Tuning a minibinder against a bacterial Tc1-like transposase

The target is a bacterial Tc1-like transposase DDE domain-containing protein: MPERKTELAQQFPNATVEVWSFDEPRLGLKPILRKVWARVGERPVAAVNYRYEWTYLYGFVEPSTGKTEWLILPRVNAEWFNQSLEVFARQVGAGTDKQILLVVDGAGWHRSDQVVLPEGIHLELLPPYSPELQPAERLWRIADEPLVNRSFNTIDELEDILCERCVTLLSMTDEIRALTNYDWWP

The starting design is a 66-residue minibinder: QTREELEAAYEQIRRLADLAVREKISTGERVRLIDSAAPGTIVAVVKDGEIRVRSAGSDDELVVPR

Backbone model:
Amino acid sequence: MPERKTELAQQFPNATVEVWSFDEPRLGLKPILRKVWARVGERPVAAVNYRYEWTYLYGFVEPSTGKTEWLILPRVNAEWFNQSLEVFARQVGAGTDKQILLVVDGAGWHRSDQVVLPEGIHLELLPPYSPELQPAERLWRIADEPLVNRSFNTIDELEDILCERCVTLLSMTDEIRALTNYDWWP
Amino acid sequence: QTREELEAAYEQIRRLADLAVREKISTGERVRLIDSAAPGTIVAVVKDGEIRVRSAGSDDELVVPR
């Protein structure tokens, strides 16, 4: 990864090179739990039912600065990944004067022939089973903080709160840098 | 400057909403973009063959036919 940053700096000597981490964790509604106990002799047996609706938090972080970018989208696949990269590239100003090394896991849609990289975006795929190499993993806990120990009736309600949190996180750069900027991050 | 940025963000979220329609994701489902330049949420909702785009907390709404 440091070697890749150096290669980009050599290939683009007049550009700034930034290194970002990205993932699309799934977030869901809190499960509905049924109680499974009753009084002896009156015992109804209740099944535990779980109902899940999901959304995906597309999160980009530059650990060295704590800057973040966010989308909340209904699916993960190569085409949704492509569109998220176009948004990201515009928002961070990727192009001729700024090259981004984007660190992602080796999920199938990140490796797909259908992936189309915007100008100035370059992928670095992590080895399999390497969550400790993904600074974005530390980000999800502070992103989902307003959702903890809460029940939501709809996924839209959850997403609205999550969006408000992501807007707040845009300004929490010092805290995010402290959380994500590992000693070995380039 | 801010208008240009908002228009660019609206076009990007329109493309995301169109993708949701093409993939037959449920009517009424929203796609959400966090605009880092003018901090806030931009939301697109697909309803009745139309894409409606707005900033959260704003009455400004753009209807984009399919």

The binder's first helix lies across target W80, Q83 and V87, with charged R75, E79, E86 and R90 around them. Its first strand pairs with the target backbone at W70 and I72, reaching a hydrophobic patch around target C163 and L170 and an acidic one at D156, E159 and D160.

All structures here are predicted, and the binding outcomes are computed from them rather than measured. Each variant is made from the best design so far, called the parent, and compared with it.

Problem: What does E29M do in the binder's first strand?

Solution: It ranks far worse. Methionine rests against target P74 just as glutamate does, so the local contact does not explain the drop. Elsewhere, binder E23 loses its packing against target W80, and backbone hydrogen bonds to target Q91 disappear.

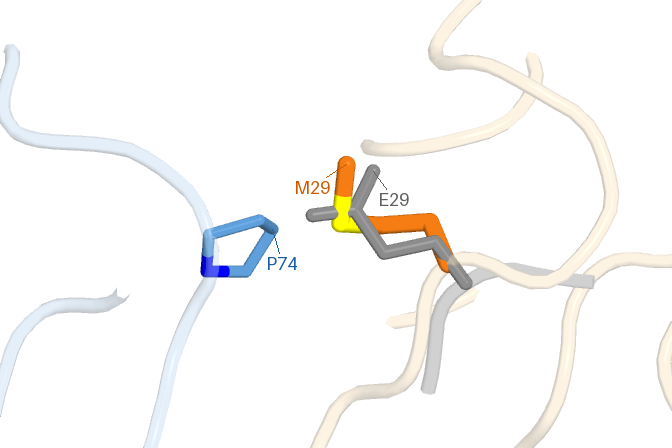
E29M beside target P74, with the old side chain gray, the new one orange and target residues blue. These views use one predicted model apiece and draw its polar contacts as dashes; only those that persist from model to model count as bonds in the text.

Problem: How does S36I fare in the loop after that strand?

Solution: The variant is far less likely to bind, by the model. Serine hydrogen-bonds to target E69, touches L170 and reaches Q91 through its backbone. The isoleucine variant cannot be placed reliably, so its contacts are unknown.

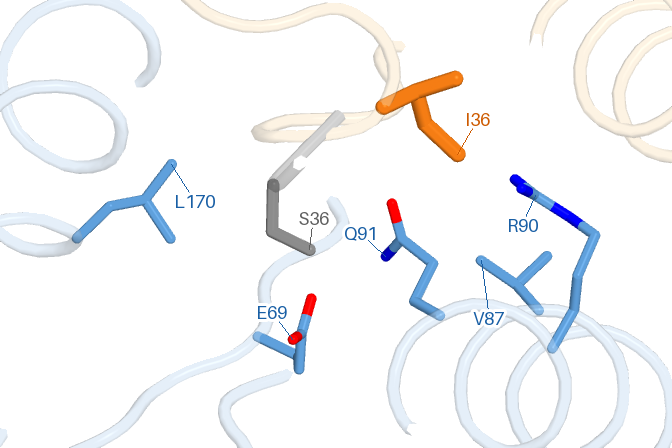
S36I laid onto the parent's pose, with target E69, V87, R90, Q91 and L170.

Problem: What happens with Q12A in the first helix?

Solution: The modelled interface deteriorates sharply. Glutamine lies against target V87 and R90 and hydrogen-bonds to R90 and the E86 backbone. Alanine only grazes V87, and is probably too short to engage this polar rim.

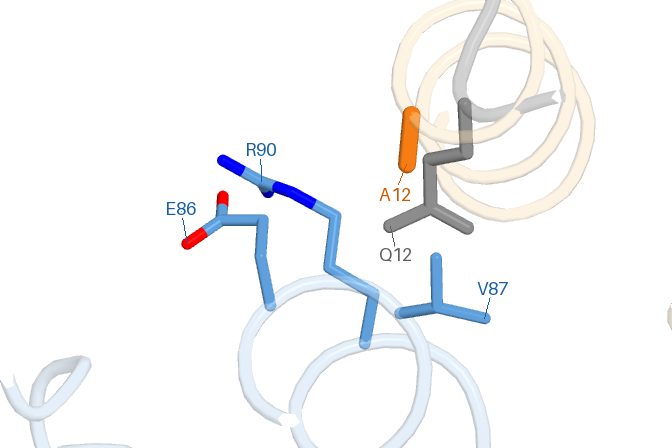
Q12A with target E86, V87 and R90.

Problem: What is the effect of R32K in the first strand?

Solution: It is predicted to bind better and becomes the parent. Lysine keeps the backbone pairing with target I72, the packing against E159 and C163, and the salt bridges to E159 and D160, while giving up the bridge to D156. Either positive side chain complements this acidic patch, and the contacts leave the gain unexplained.

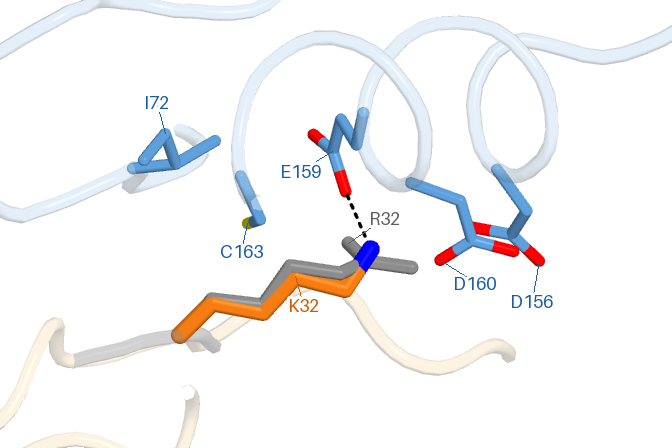
R32K with target I72, D156, E159, D160 and C163.

Problem: How does L19R in the first helix compare?

Solution: This variant ranks far worse. Leucine covers target E79 and W80, whereas arginine forms a salt bridge with E79 and touches Q83 but leaves W80. Binder E23 also loses its salt bridge to target R75. The new charge pair apparently cannot make up for these losses.

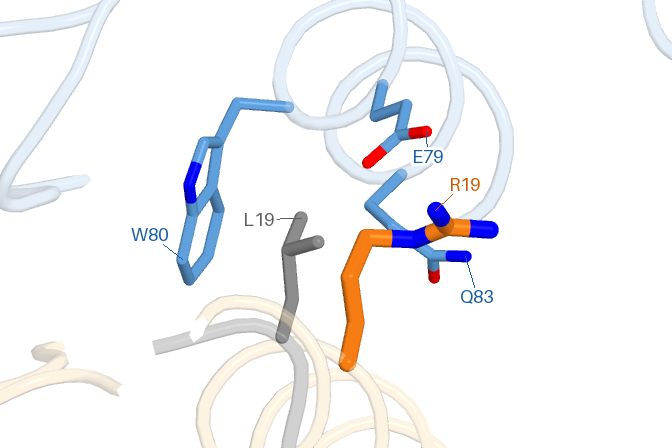
L19R with target E79, W80 and Q83.

Problem: Back in the loop, what does S36N do?

Solution: It is predicted to destabilize the complex greatly. Like serine, asparagine hydrogen-bonds to target E69 and touches L170. Along the strand, however, binder V31, K32 and I34 lose interactions with target W80, D160 and I72, respectively. The larger residue may shift the strand.

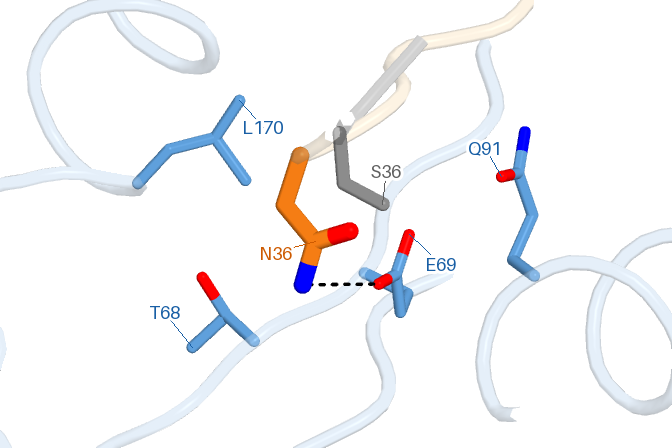
S36N with target T68, E69, Q91 and L170.

Problem: What about L19A in the first helix?

Solution: Predicted binding is much worse. Alanine still touches target E79 but no longer reaches W80, and the salt bridge from binder E23 to target R75 goes again. Together with L19R, this suggests that position 19 needs contact with the tryptophan.

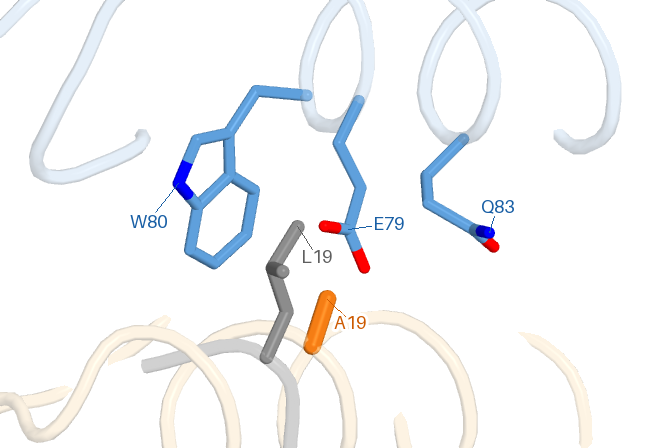
L19A with target E79, W80 and Q83.

Problem: Earlier in that helix, how does A8E fare?

Solution: The model makes it far less likely to bind. Alanine only brushes target R90, and glutamate finds no stable partner despite that nearby positive charge. Binder Q12 loses its hydrogen bonds to target E86 and R90, so the harm may be indirect.

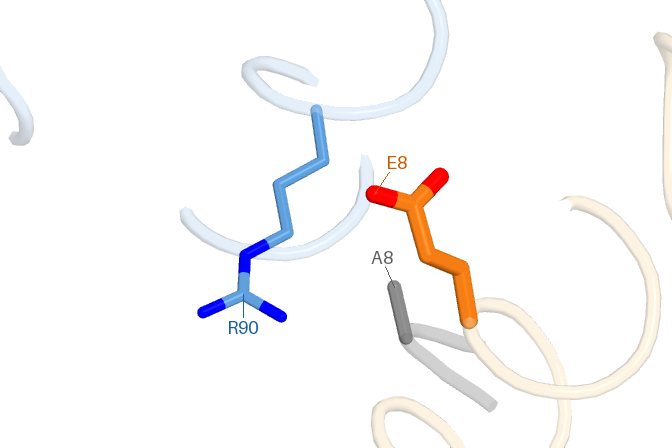
A8E with target R90.

Problem: What does R15P do within the first helix?

Solution: The modelled interface improves, and the mutation is carried forward. In the parent, arginine merely skims target Q83, while proline sits against Q83, E86 and V87. Binder L16 gains contact with target L71 and V87, and binder L19 with target Q83. Proline usually strains a helix, and binder Q12 loses its hold on target E86, V87 and R90, but the added packing seems to outweigh both costs.

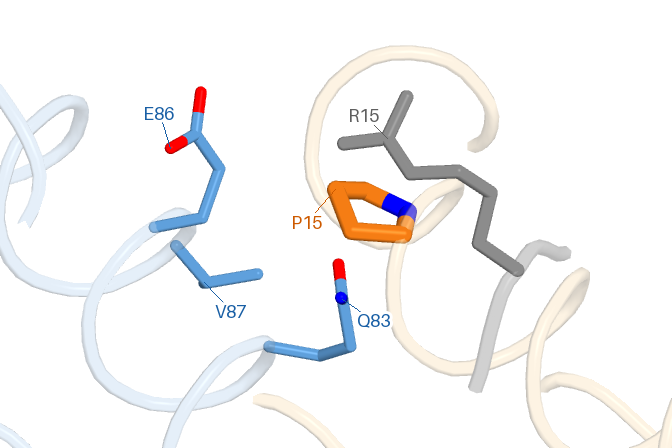
R15P with target Q83, E86 and V87.

Problem: What comes of I25K+G40R, in the loop after the first helix and in the second strand?

Solution: The pair ranks better and gives the next parent. Isoleucine has only a glancing contact with target R75, and lysine puts a like charge near it. Binder position 40 grazes target V167 before and after, while neighbouring P39 now packs against that valine. These contacts offer no clear explanation, and neither mutation can be credited alone.

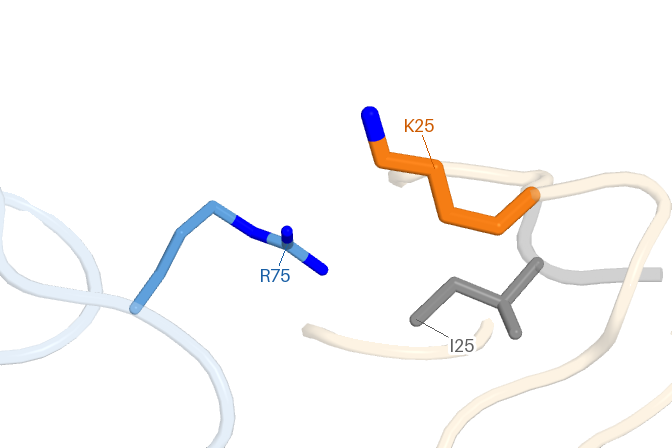
I25K with target R75.

Problem: On this parent, how does L19E in the first helix compare?

Solution: It ranks about the same, so leucine stays. Glutamate touches target E79, W80 and Q83 just as leucine does, despite sharing the charge of E79. Although the parents differ, the variants at position 19 suggest that reaching W80 matters more than being strictly hydrophobic.

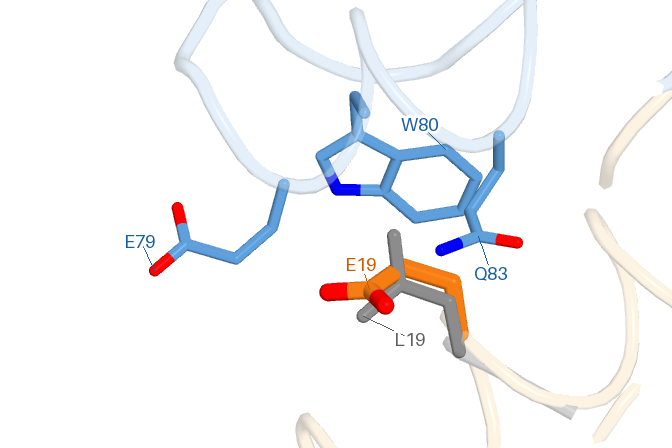
L19E with target E79, W80 and Q83.

Problem: What is the effect of E29R+R30F in the first strand?

Solution: The variant is predicted to bind far worse. Binder E29 and R30 form salt bridges with target R75 and D156 in this parent. The replacements keep the packing against target P74 and D156 but lose both bridges, and the new arginine sits near the like charge of R75. Poorer charge matching is a plausible cause, though the two effects cannot be separated.

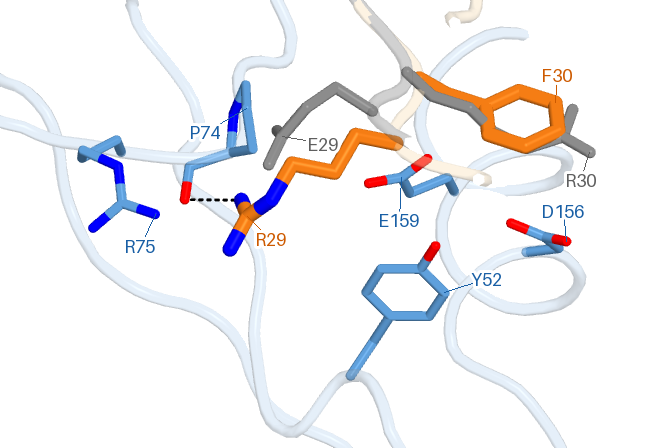
E29R+R30F with target Y52, P74, R75, D156 and E159.

Problem: What happens when K32R returns arginine to the first strand?

Solution: Predicted binding is essentially unchanged, and lysine is kept. Both residues pair with the target I72 backbone and bridge to E159 and D160. Arginine adds packing against I72, while binder I34 loses it. Lysine's earlier advantage seems to depend on the surrounding sequence.

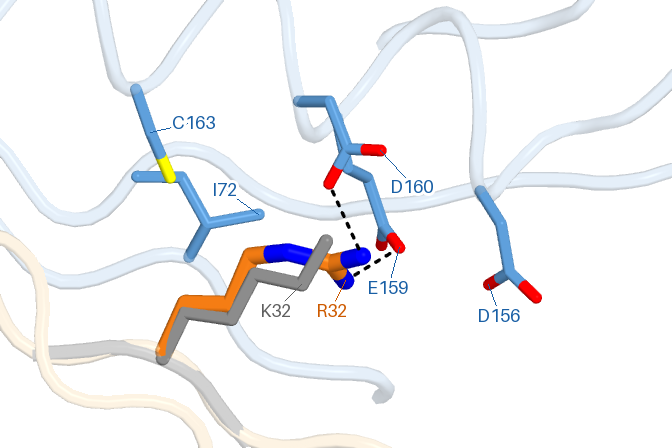
K32R with target I72, D156, E159, D160 and C163.

Problem: How does A20W+E23V fare near the end of the first helix?

Solution: The modelled interface deteriorates markedly. Tryptophan keeps alanine's contact with target W80 and adds P74 and R75. Valine only brushes target E79, giving up glutamate's salt bridge to R75 and its hydrogen bond and packing with W80. Extra bulk may be a poor trade for those interactions, but either mutation could be responsible.

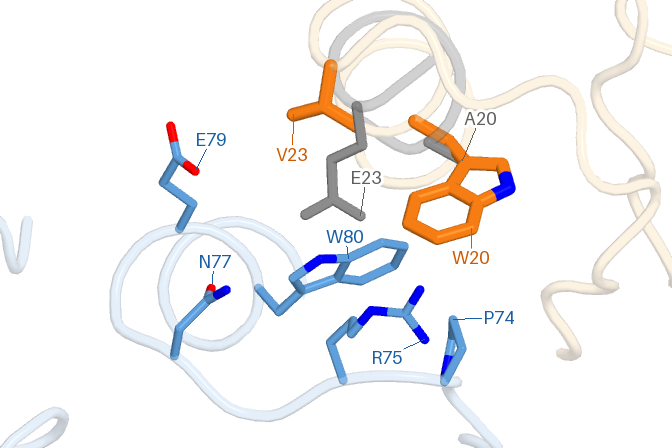
A20W+E23V with target P74, R75, N77, E79 and W80.

Problem: What does S36L do in the loop after the first strand?

Solution: It ranks far worse. Leucine leaves serine's partners, target E69 and L170, to pair with the W70 backbone and lie against W70, I72, C163 and C166. Binder I34 occupies that site in the parent, which suggests a shifted strand. With isoleucine and asparagine also ranking poorly, position 36 appears to favor a small side chain.

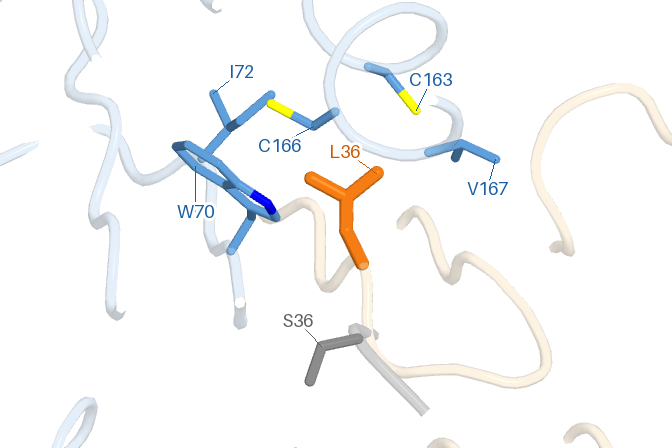
S36L with the parent laid onto the new pose, showing target W70, I72, C163, C166 and V167.

The best design carries R15P+I25K+R32K+G40R, ranks far better than the start and has a confidently predicted interface: QTREELEAAYEQIRPLADLAVREKKSTGERVKLIDSAAPRTIVAVVKDGEIRVRSAGSDDELVVPR

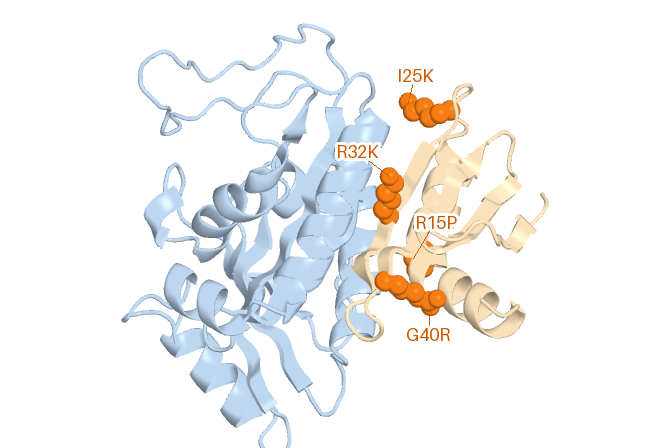
The final complex, with the target pale blue, the binder pale orange and side chains that differ from the start as orange spheres.

The predictions favor a binder whose strand pairs with target W70 and I72, with hydrophobic I34 set into the patch around target C163, C166, V167 and L170. Charges along that strand complement the target: an acid at binder position 29 for target R75, arginine at 30 for D156, and lysine or arginine at 32 for E159 and D160. Serine is preferred at binder position 36, where it hydrogen-bonds to target E69.

On the helix, the predictions favor close packing by binder P15, L16 and A20 across the surface around target W80, Q83 and V87, with leucine or glutamate at position 19 reaching W80. Polar residues flank this patch: binder Q12, which hydrogen-bonds to target Q91 in the final design, and binder E23, which engages target R75 and W80. By the model, the changes to avoid in the binder are larger residues at 36, side chains at 19 that miss the tryptophan, alanine at 12, glutamate at 8, methionine at 29, and paired mutations that trade salt bridges for hydrophobic bulk.